Designing a minibinder against a HAD family phosphatase

The target is a HAD family phosphatase from Pseudomonadota.

Target sequence: MVAIRALLFDLDGTLADTDPLHFEAFVAALEPHGIAIDHQFFKTAISGRSNEAICRDLFPNASSAEHDRFADDKEAAFRRASGGLTAIDGLHALLERARGLGARIGLVTNAPAANVRHVLDLLKLTGVFDPLVLGEELPRSKPDPLPYQTALAALGMQPGEALVFEDSLPGVQAAKAAGILTVGLTTTLSADALRQAGADATVADFLDPILPLLLTRGADALTLR

Starting binder sequence: QEESDEEAEKRLKKIAKEFFKMLIKMAKNGLSKEDILQTAKVNLKYLIKFVKKFKKKKKKKKK

Folding the sequences together gives this model.
């Protein structure tokens, strides 16, 4: 049995259901550029990806400065719209339990620093996550394993000592490529899609009784289900 | 609970070990010098943060 010593969380769709707000922010930001998107395009081509990757696909001929301006405008629209945002059910209780067990709590996200600070403040989680691994600071983003490998290195831990929570295909793929036991949240995708991406378990929210068992028994908890 | 100096040093060594293992793996996987340096910058700040804790503990114990 390998003890879980760290929990690593994605932000968007994992700590809070931010996808509807991001979708509306993208719709608004893309309108002046003559680009229309629907929910399916957002889920398959945008969600879980870095702003740099998205901009390269949508605006391949624009300068990096133009990409940065678009990304800044879109993220500002997200922040203006997010005042009523709440955590996914059971998050605070899970974090309290993990802290009581001496587990470290980290964040691994493609979201920009300003959005991370804003969301954590709204959820009353400022200062809870250390390390904070921002994909924008790394040469590779999800689905590359580097962001999760960076978090493990910052903690001085092996992959078998961590548990990841993710809601997106790129995020699950990144965590599994890093060799980490991964729980998929069904906030954005079906359980089947998350399992196909490699999730070891799926939950609707943080109230699922498998989660306390995962904290104490690691992968062995999956044989009890 | 306050970590002993020995326990804190062991954690620091483990963090430093995993940091350099990651950089070596990146080099073996053919990532560019620039990519390795960018990643090292991110992880170095966590190592420095931990070293600062050691300096604070030494000052407290000095009499």
């Amino acid at each position: 049995m390998v003890a879980i010593r760290a929990l690593l969380f994605d932000l968007d769709g994992t700590l809070a259901d931010t996808d509807p707000l991001h979708f509306e922010a993208f719709v608004a930001a893309l309108e002046p550029h003559g680009i229309a998107i629907d929910h399916q395009f957002f889920k398959t081509a945008i969600s879980g990806r870095s702003n740099e990757a998205i901009c390269r696909d949508l605006f391949p001929n624009a300068s990096s400065a133009e990409h940065d301006r678009f990304a800044d405008d879109k993220e500002a629209a997200f922040r203006r719209a997010s005042g009523g945002l709440t955590a996914i059910d059971g998050l605070h209780a899970l974090l309290e339990r993990a802290r009581g067990l001496g587990a470290r709590i980290g964040l691994v996200t493609n979201a920009p620093a300003a959005n991370v600070r804003h969301v954590l403040d709204l959820l009353k989680l400022t200062g809870v996550f250390d390390p904070l691994v921002l994909g924008e600071e790394l040469p590779r983003s999800k689905p590359d394993p580097l962001p999760y490998q960076t978090a493990l290195a910052a903690l001085g831990m092996q992959p078998g000592e961590a548990l990841v929570f993710e809601d997106s295909l790129p995020g699950v793929q990144a965590a599994k490529a890093a060799g980490i036991l991964t729980v998929g949240l069904t906030t954005t995708l079906s359980a089947d899609a998350l399992r196909q991406a490699g999730a070891d378990a799926t939950v609707a929210d943080f109230l699922d009784p498998i989660l306390p068992l995962l904290l104490t028994r690691g992968a062995d908890a999956l044989t009890l289900r | 609970q306050e970590e002993s100096d020995e326990e804190a040093e062991k954690r620091l060594k483990k963090i430093a070990k995993e940091f350099f293992k990651m950089l070596i793996k990146m080099a073996k996987n053919g990532l560019s010098k620039e990519d390795i340096l960018q990643t090292a910058k991110v992880n170095l700040k966590y190592l420095i943060k931990f070293v600062k804790k050691f300096k604070k503990k030494k000052k407290k114990k000095k009499k």

All structures and outcomes here are computed, not measured, and real binding may differ.

Problem: What do Val42Arg and Tyr46Val, both in the binder's second helix, do to the starting design?

Solution: Predicted binding is greatly reduced, and the starting design stays. Val42 originally rests on target Glu137 and Leu138, while Tyr46 lies against target Pro131 and Ala154 and hydrogen-bonds to the Leu132 backbone. The mutant cannot be placed reliably. Arginine may crowd one site or valine underfill the other.

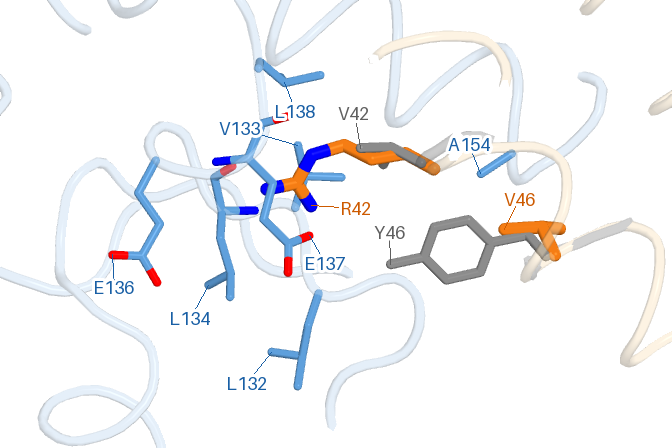
Val42Arg and Tyr46Val overlaid on the earlier pose near target Glu137, Leu138 and Ala154, with old side chains gray, new ones orange and target residues blue. The close-ups each come from a single predicted structure, whose polar contacts are dashed; the text counts only contacts that most of the models share.

Problem: How does Asn43Ala, in the second helix, compare with the starting design?

Solution: The mutant ranks better and becomes the best design so far. Asn43's hydrogen bond to the target Thr150 backbone goes, and alanine makes no lasting contact. However, binder Phe19 now settles on target Thr150, Ala153 and Ala154, while binder Lys14, Met22 and Met26 lose contacts. The smaller residue probably lets the ring reach this largely nonpolar patch.

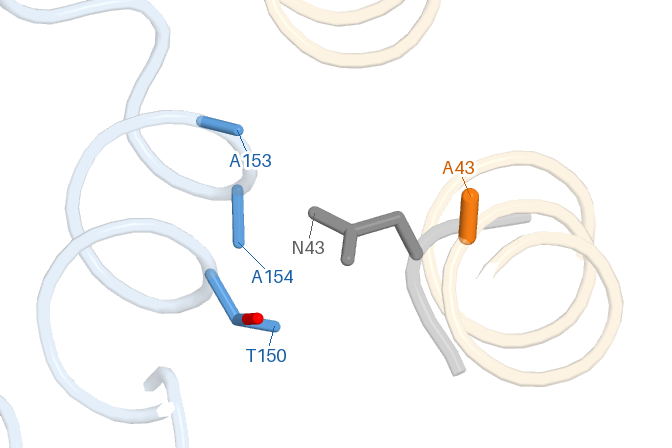
Asn43Ala beside target Thr150, Ala153 and Ala154.

Problem: What follows from Phe19Tyr, in the first helix?

Solution: This is a far poorer predicted binder, so phenylalanine stays. Its ring covers target Thr150, Ala153 and Ala154, whereas the mutant has no dependable placement. The added hydroxyl may be awkward to accommodate against that patch.

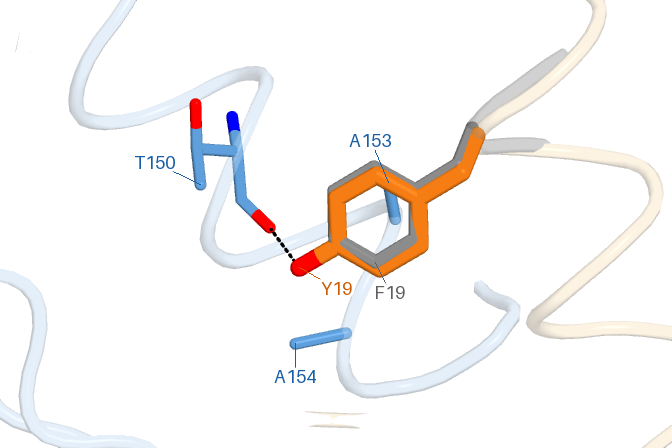
Phe19Tyr with target Thr150, Ala153 and Ala154.

Problem: How does Leu31Trp, in the loop between the binder's helices, fare?

Solution: Predicted binding is improved, and the mutation is kept. Leucine only grazes target Arg140, but tryptophan lies against target Pro139, Arg140 and Leu146. Its broad ring suits proline, leucine and the hydrocarbon stem of arginine, which plausibly outweighs binder Met22 losing touch with target Thr150.

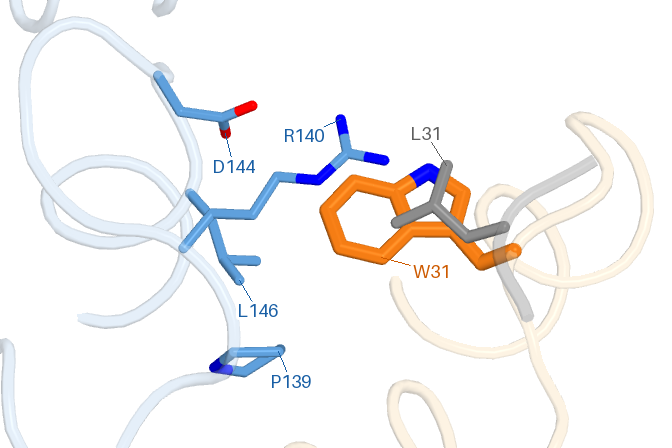
Leu31Trp among target Pro139, Arg140, Asp144 and Leu146.

Problem: What is the joint effect of Met22Ile in the first helix and Asp35Glu, Gln38Met and Tyr46His in the second?

Solution: The set is predicted to stabilize the complex, and all four carry forward. Ile22 keeps methionine's contact with target Gln149. The longer Glu35 stays on target Pro139 and adds a salt bridge to Arg140. Met38 covers target Glu137, Leu138 and Pro139 as glutamine did, without its backbone hydrogen bonds. His46 keeps target Ala154 but gives up Pro131 and the bond to Leu132. The salt bridge may help, but no single mutation can be credited.

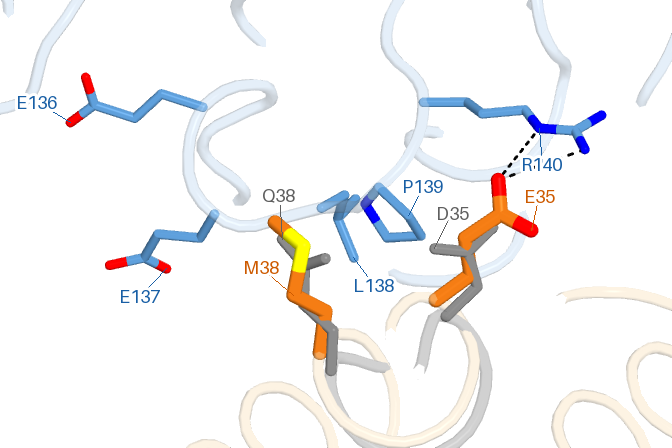
Gln38Met and Asp35Glu along target Glu137, Leu138, Pro139 and Arg140.

Problem: Where do Glu18Gln and Phe19Val, neighbors in the first helix, leave the design?

Solution: The mutant ranks worse than the best design so far and is dropped. Gln18 keeps target Ala153 and adds Gly156 but loses glutamate's hydrogen bond to Gln158. Val19 reaches only target Ala153, uncovering Thr150 and Ala154. Other contacts shift too, though the missing ring is a likely cost.

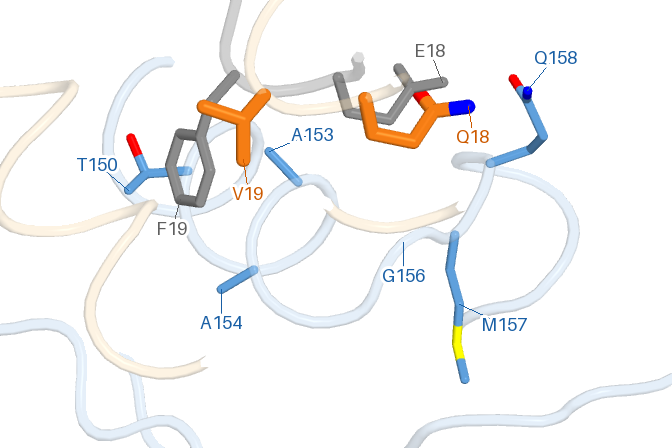
Glu18Gln and Phe19Val near target Thr150, Ala153, Ala154 and Gln158.

Problem: What happens with Trp31Phe in the loop and Met38Ser in the second helix?

Solution: The predicted effect is negative, and neither is kept. Phe31 retains target Arg140 but loses Pro139 and Leu146. Ser38 merely brushes target Glu137 and Pro139, where methionine covers both and Leu138. Either smaller side chain could leave too little nonpolar surface buried.

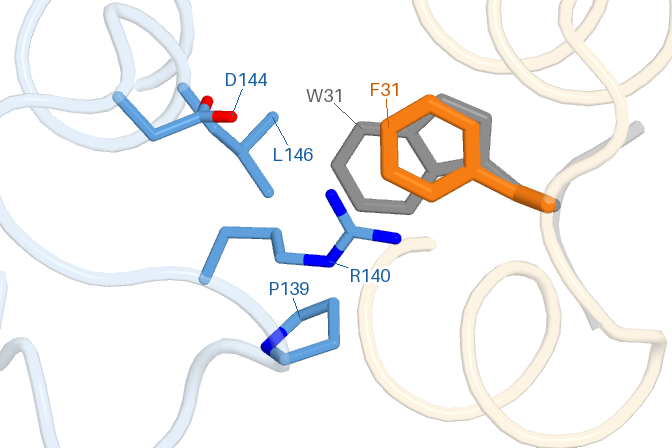
Trp31Phe with target Pro139, Arg140 and Leu146.

Problem: How does a mutant combining Gln1Glu, Lys14Val, Phe19Tyr and Met26Leu rank?

Solution: It ranks worse and is set aside. Position 1 stays off the target, Val14 touches target Gly156 as lysine did, and Leu26 loses a faint contact with target Pro139. Tyr19 now keeps phenylalanine's contacts and hydrogen-bonds to the target Thr150 backbone, so tyrosine can fit. Binder Met38 slips off target Glu137. Both mutants containing Tyr19 fall behind, but these contacts do not settle why.

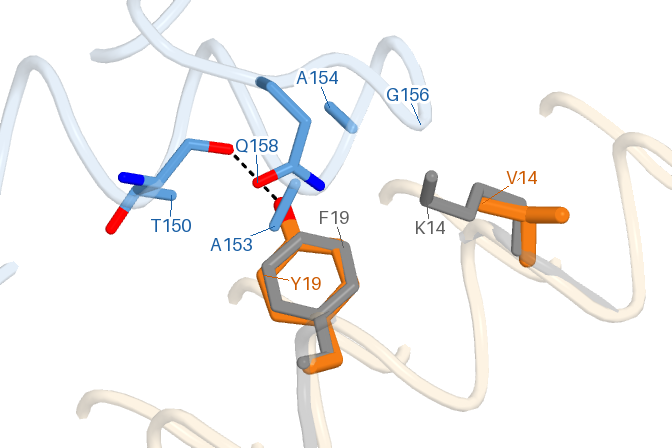
Phe19Tyr and Lys14Val near target Thr150, Ala153, Ala154 and Gly156.

Problem: What does Glu18Met do in the first helix?

Solution: Predicted binding is essentially unchanged, so Glu18 stays. Methionine gives up the hydrogen bond to target Gln158 and spreads from Ala153 onto Leu152, Gly156 and Met157. The wider packing may roughly repay the lost polar contact.

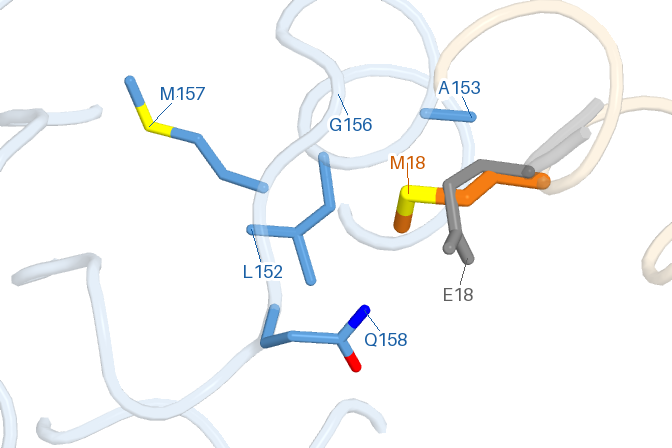
Glu18Met against target Leu152, Ala153, Gly156, Met157 and Gln158.

Problem: What comes of Gln1Asn at the binder's N-terminus and Arg11Pro in the first helix?

Solution: The mutant ranks about the same and is not adopted. Position 1 has no lasting target contact either way. Proline, usually unfavorable in helices, removes a positive charge near target Arg104, but binder Lys53 now approaches that arginine, perhaps offsetting any relief.

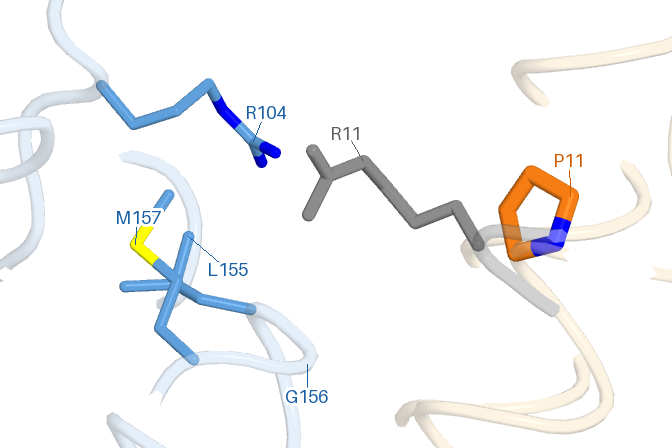
Arg11Pro near target Arg104 and Leu155.

Problem: How do Lys14Glu, Glu18Phe and Phe19Val in the first helix fare together with Lys49Glu in the second?

Solution: They are predicted to destabilize the complex greatly, and all are discarded. Glu14 scarcely reaches target Gly156, which lysine rests on. Phe18 extends over target Ala153, Gly156, Met157 and Gln158, but Val19 again leaves Thr150 and Ala154. Glu49 loses lysine's salt bridge to target Asp130 and carries the same charge as that former partner. The changes at 19 and 49 are plausible causes, though neither is isolated.

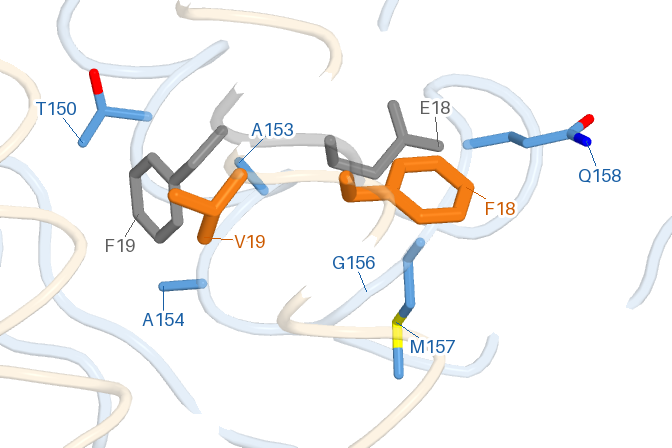
Glu18Phe and Phe19Val with target Thr150, Ala153, Ala154, Gly156, Met157 and Gln158.

Problem: What is the effect of Arg11Ile and Glu18Gly, both in the first helix?

Solution: The predicted effect is neutral, and neither carries forward. Ile11 removes the like charge near target Arg104 and makes no stable contact. Gly18 loses the hydrogen bond to target Gln158 and hardly meets Ala153. Either the effects cancel or Glu18 contributes little.

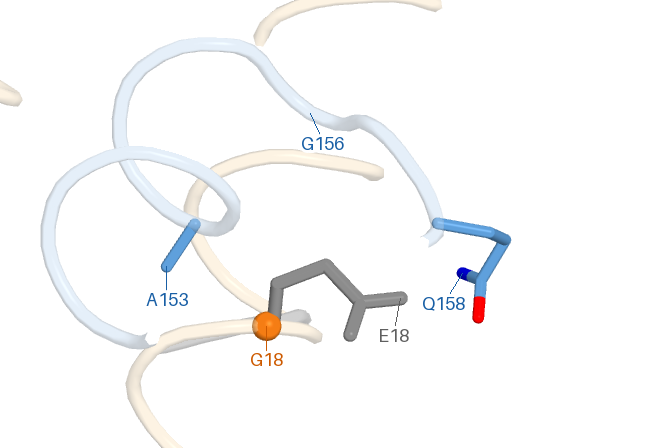
Glu18Gly near target Ala153, Gly156 and Gln158.

Problem: What about Arg11Val in the first helix with Glu34Lys in the second?

Solution: Predicted binding stays about level, so the best design so far stands. Neither Val11 nor either residue at 34 holds a target contact. Binder Lys53 again nears target Arg104, and binder Met38 leaves target Glu137. Replacing Arg11 has brought no net gain in any of these combinations.

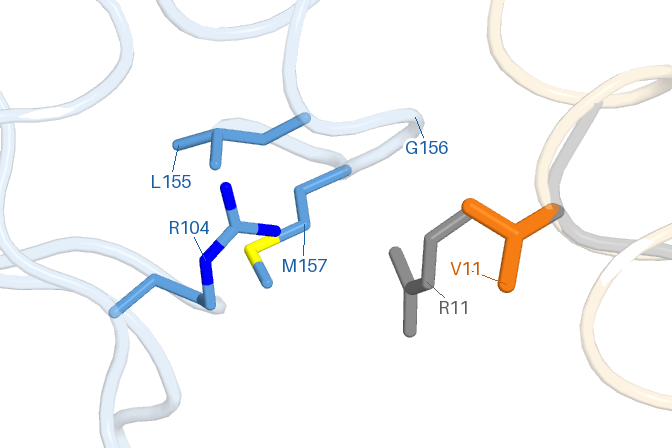
Arg11Val near target Arg104 and Leu155.

Problem: How do Glu35Ile and Lys45Glu, both in the second helix, affect the complex?

Solution: The mutant ranks far worse and is rejected. Glu35 normally touches target Pro139 and pairs with Arg140, while Lys45 pairs with target Glu137. No reliable arrangement emerges for the mutant. Isoleucine cannot form a salt bridge and Glu45 would be expected to repel Glu137, so lost charge complementarity is a likely explanation.

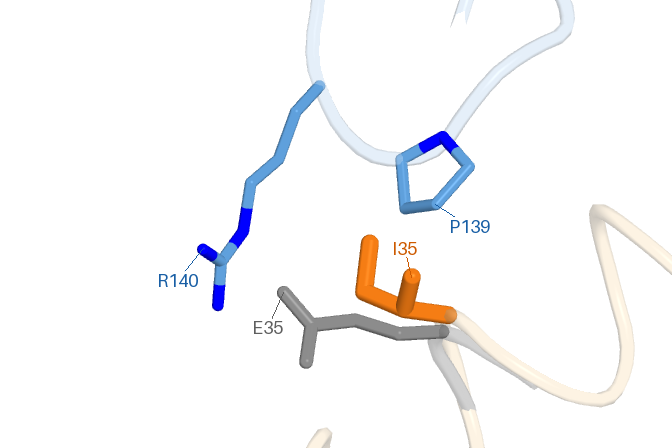
Glu35Ile overlaid on the earlier pose beside target Pro139 and Arg140.

Problem: What does Ile15Met change in the first helix?

Solution: It gives a poorer predicted binder, and Ile15 stays. Both residues touch target Ala154, though binder Met38 loses target Glu137 in the mutant. The local contacts do not explain the drop; perhaps the stiffer, branched isoleucine holds the fit better.

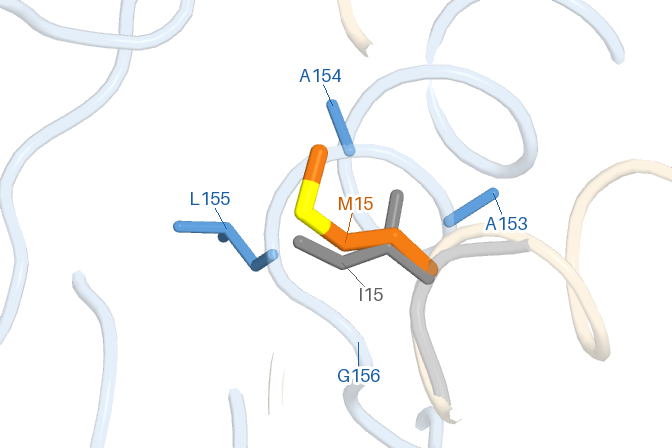
Ile15Met beside target Ala153, Ala154 and Leu155.

Problem: How does the design respond to Glu18Tyr in the first helix and Lys49His in the second?

Solution: Predicted binding is improved, and both are kept. Tyr18 exchanges the hydrogen bond to target Gln158 for broad packing over Ala153, Gly156, Met157 and Gln158. His49 replaces the salt bridge to target Asp130 with a hydrogen bond, and binder Glu3 gains a salt bridge to target Arg104. A flat ring should suit the surface around Gly156, but Phe18 covered the same residues in a much poorer predicted binder, so the gain belongs to the pair.

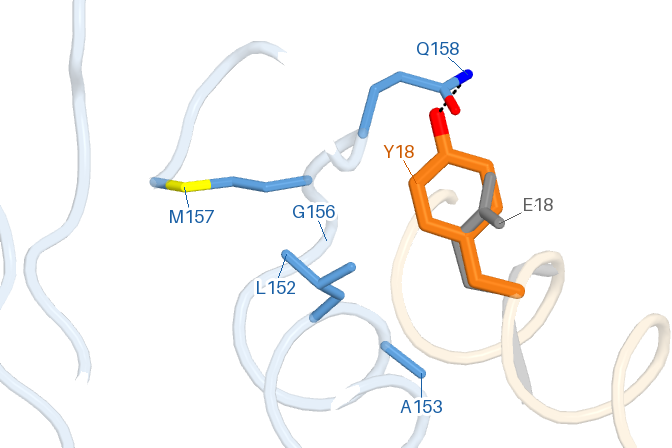
Glu18Tyr against target Ala153, Gly156, Met157 and Gln158.

Problem: What does Met38Lys do in the second helix?

Solution: Predicted binding is reduced, so methionine remains. Lysine keeps the contacts with target Glu137, Leu138 and Pro139 and adds a hydrogen bond to the Leu138 backbone, while binder Glu3 loses its salt bridge to target Arg104. Partly burying a charge may cost more than the new bond returns.

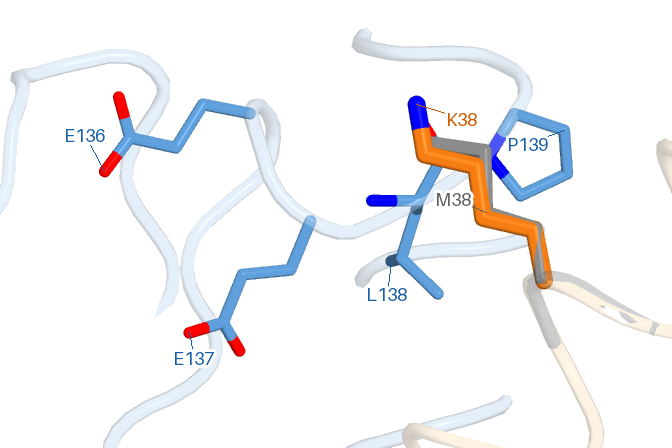
Met38Lys along target Glu137, Leu138 and Pro139.

Problem: How does Lys60Arg, near the binder's C-terminus, compare?

Solution: It ranks about the same and is not kept. Neither residue engages the target, and the charge is preserved.

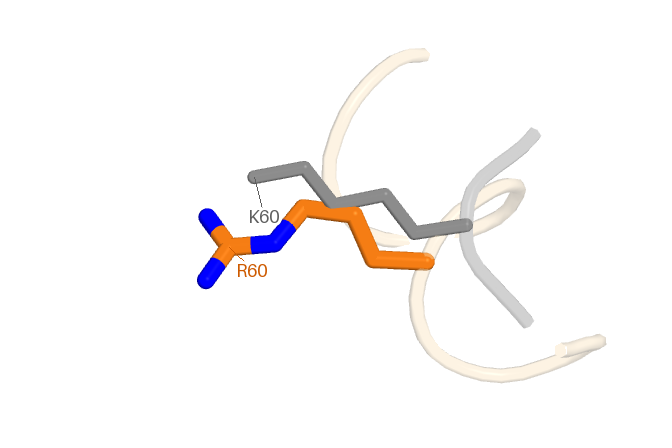
Lys60Arg, with no target residue close enough to be drawn.

The best design overall is the mutant that introduced Glu18Tyr and Lys49His, which also carries Met22Ile, Leu31Trp, Asp35Glu, Gln38Met, Asn43Ala and Tyr46His. It is a far better predicted binder than the starting design, with a confidently modelled interface.

Final binder sequence: QEESDEEAEKRLKKIAKYFFKILIKMAKNGWSKEEILMTAKVALKHLIHFVKKFKKKKKKKKK

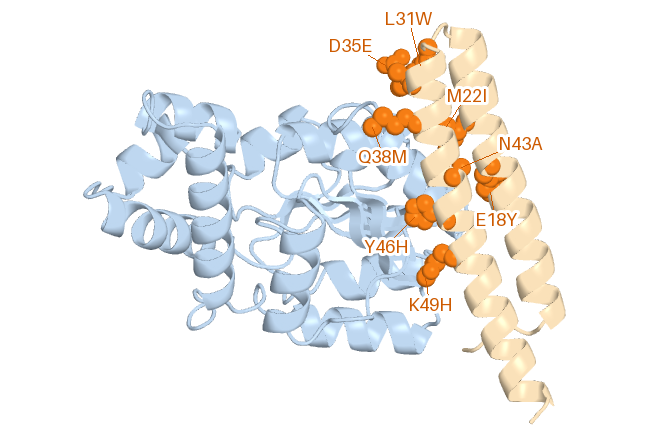
The final complex, with the target pale blue, the binder pale orange and side chains that differ from the start as orange spheres.

The predictions favor a binder that covers two largely nonpolar target patches. On target Thr150, Ala153 and Ala154, they favor phenylalanine at binder position 19, supported by isoleucine at 15 and a small alanine at 43. Along target Glu137 to Arg140, they favor tryptophan at 31, which also reaches Leu146, and an uncharged methionine at 38, with Val42 alongside. Tyr18 extends the packing toward target Gly156, although that position tolerates varied side chains.

Around these patches, the favored design matches the target's charges: Glu35 with target Arg140, Lys45 with target Glu137, and His49 and Lys53 with target Asp130. Binder positions 1, 11, 34 and 60 appear to matter little.

The predictions argue against tyrosine at 19, methionine at 15 and lysine at 38. On the evidence of combined mutations only, they also disfavor shrinking 19, 31 or 38, placing acidic residues at 45 or 49, removing the charge at 35, and pairing Arg42 with Val46. An extra hydrogen bond alone is no assurance of better predicted binding on this surface.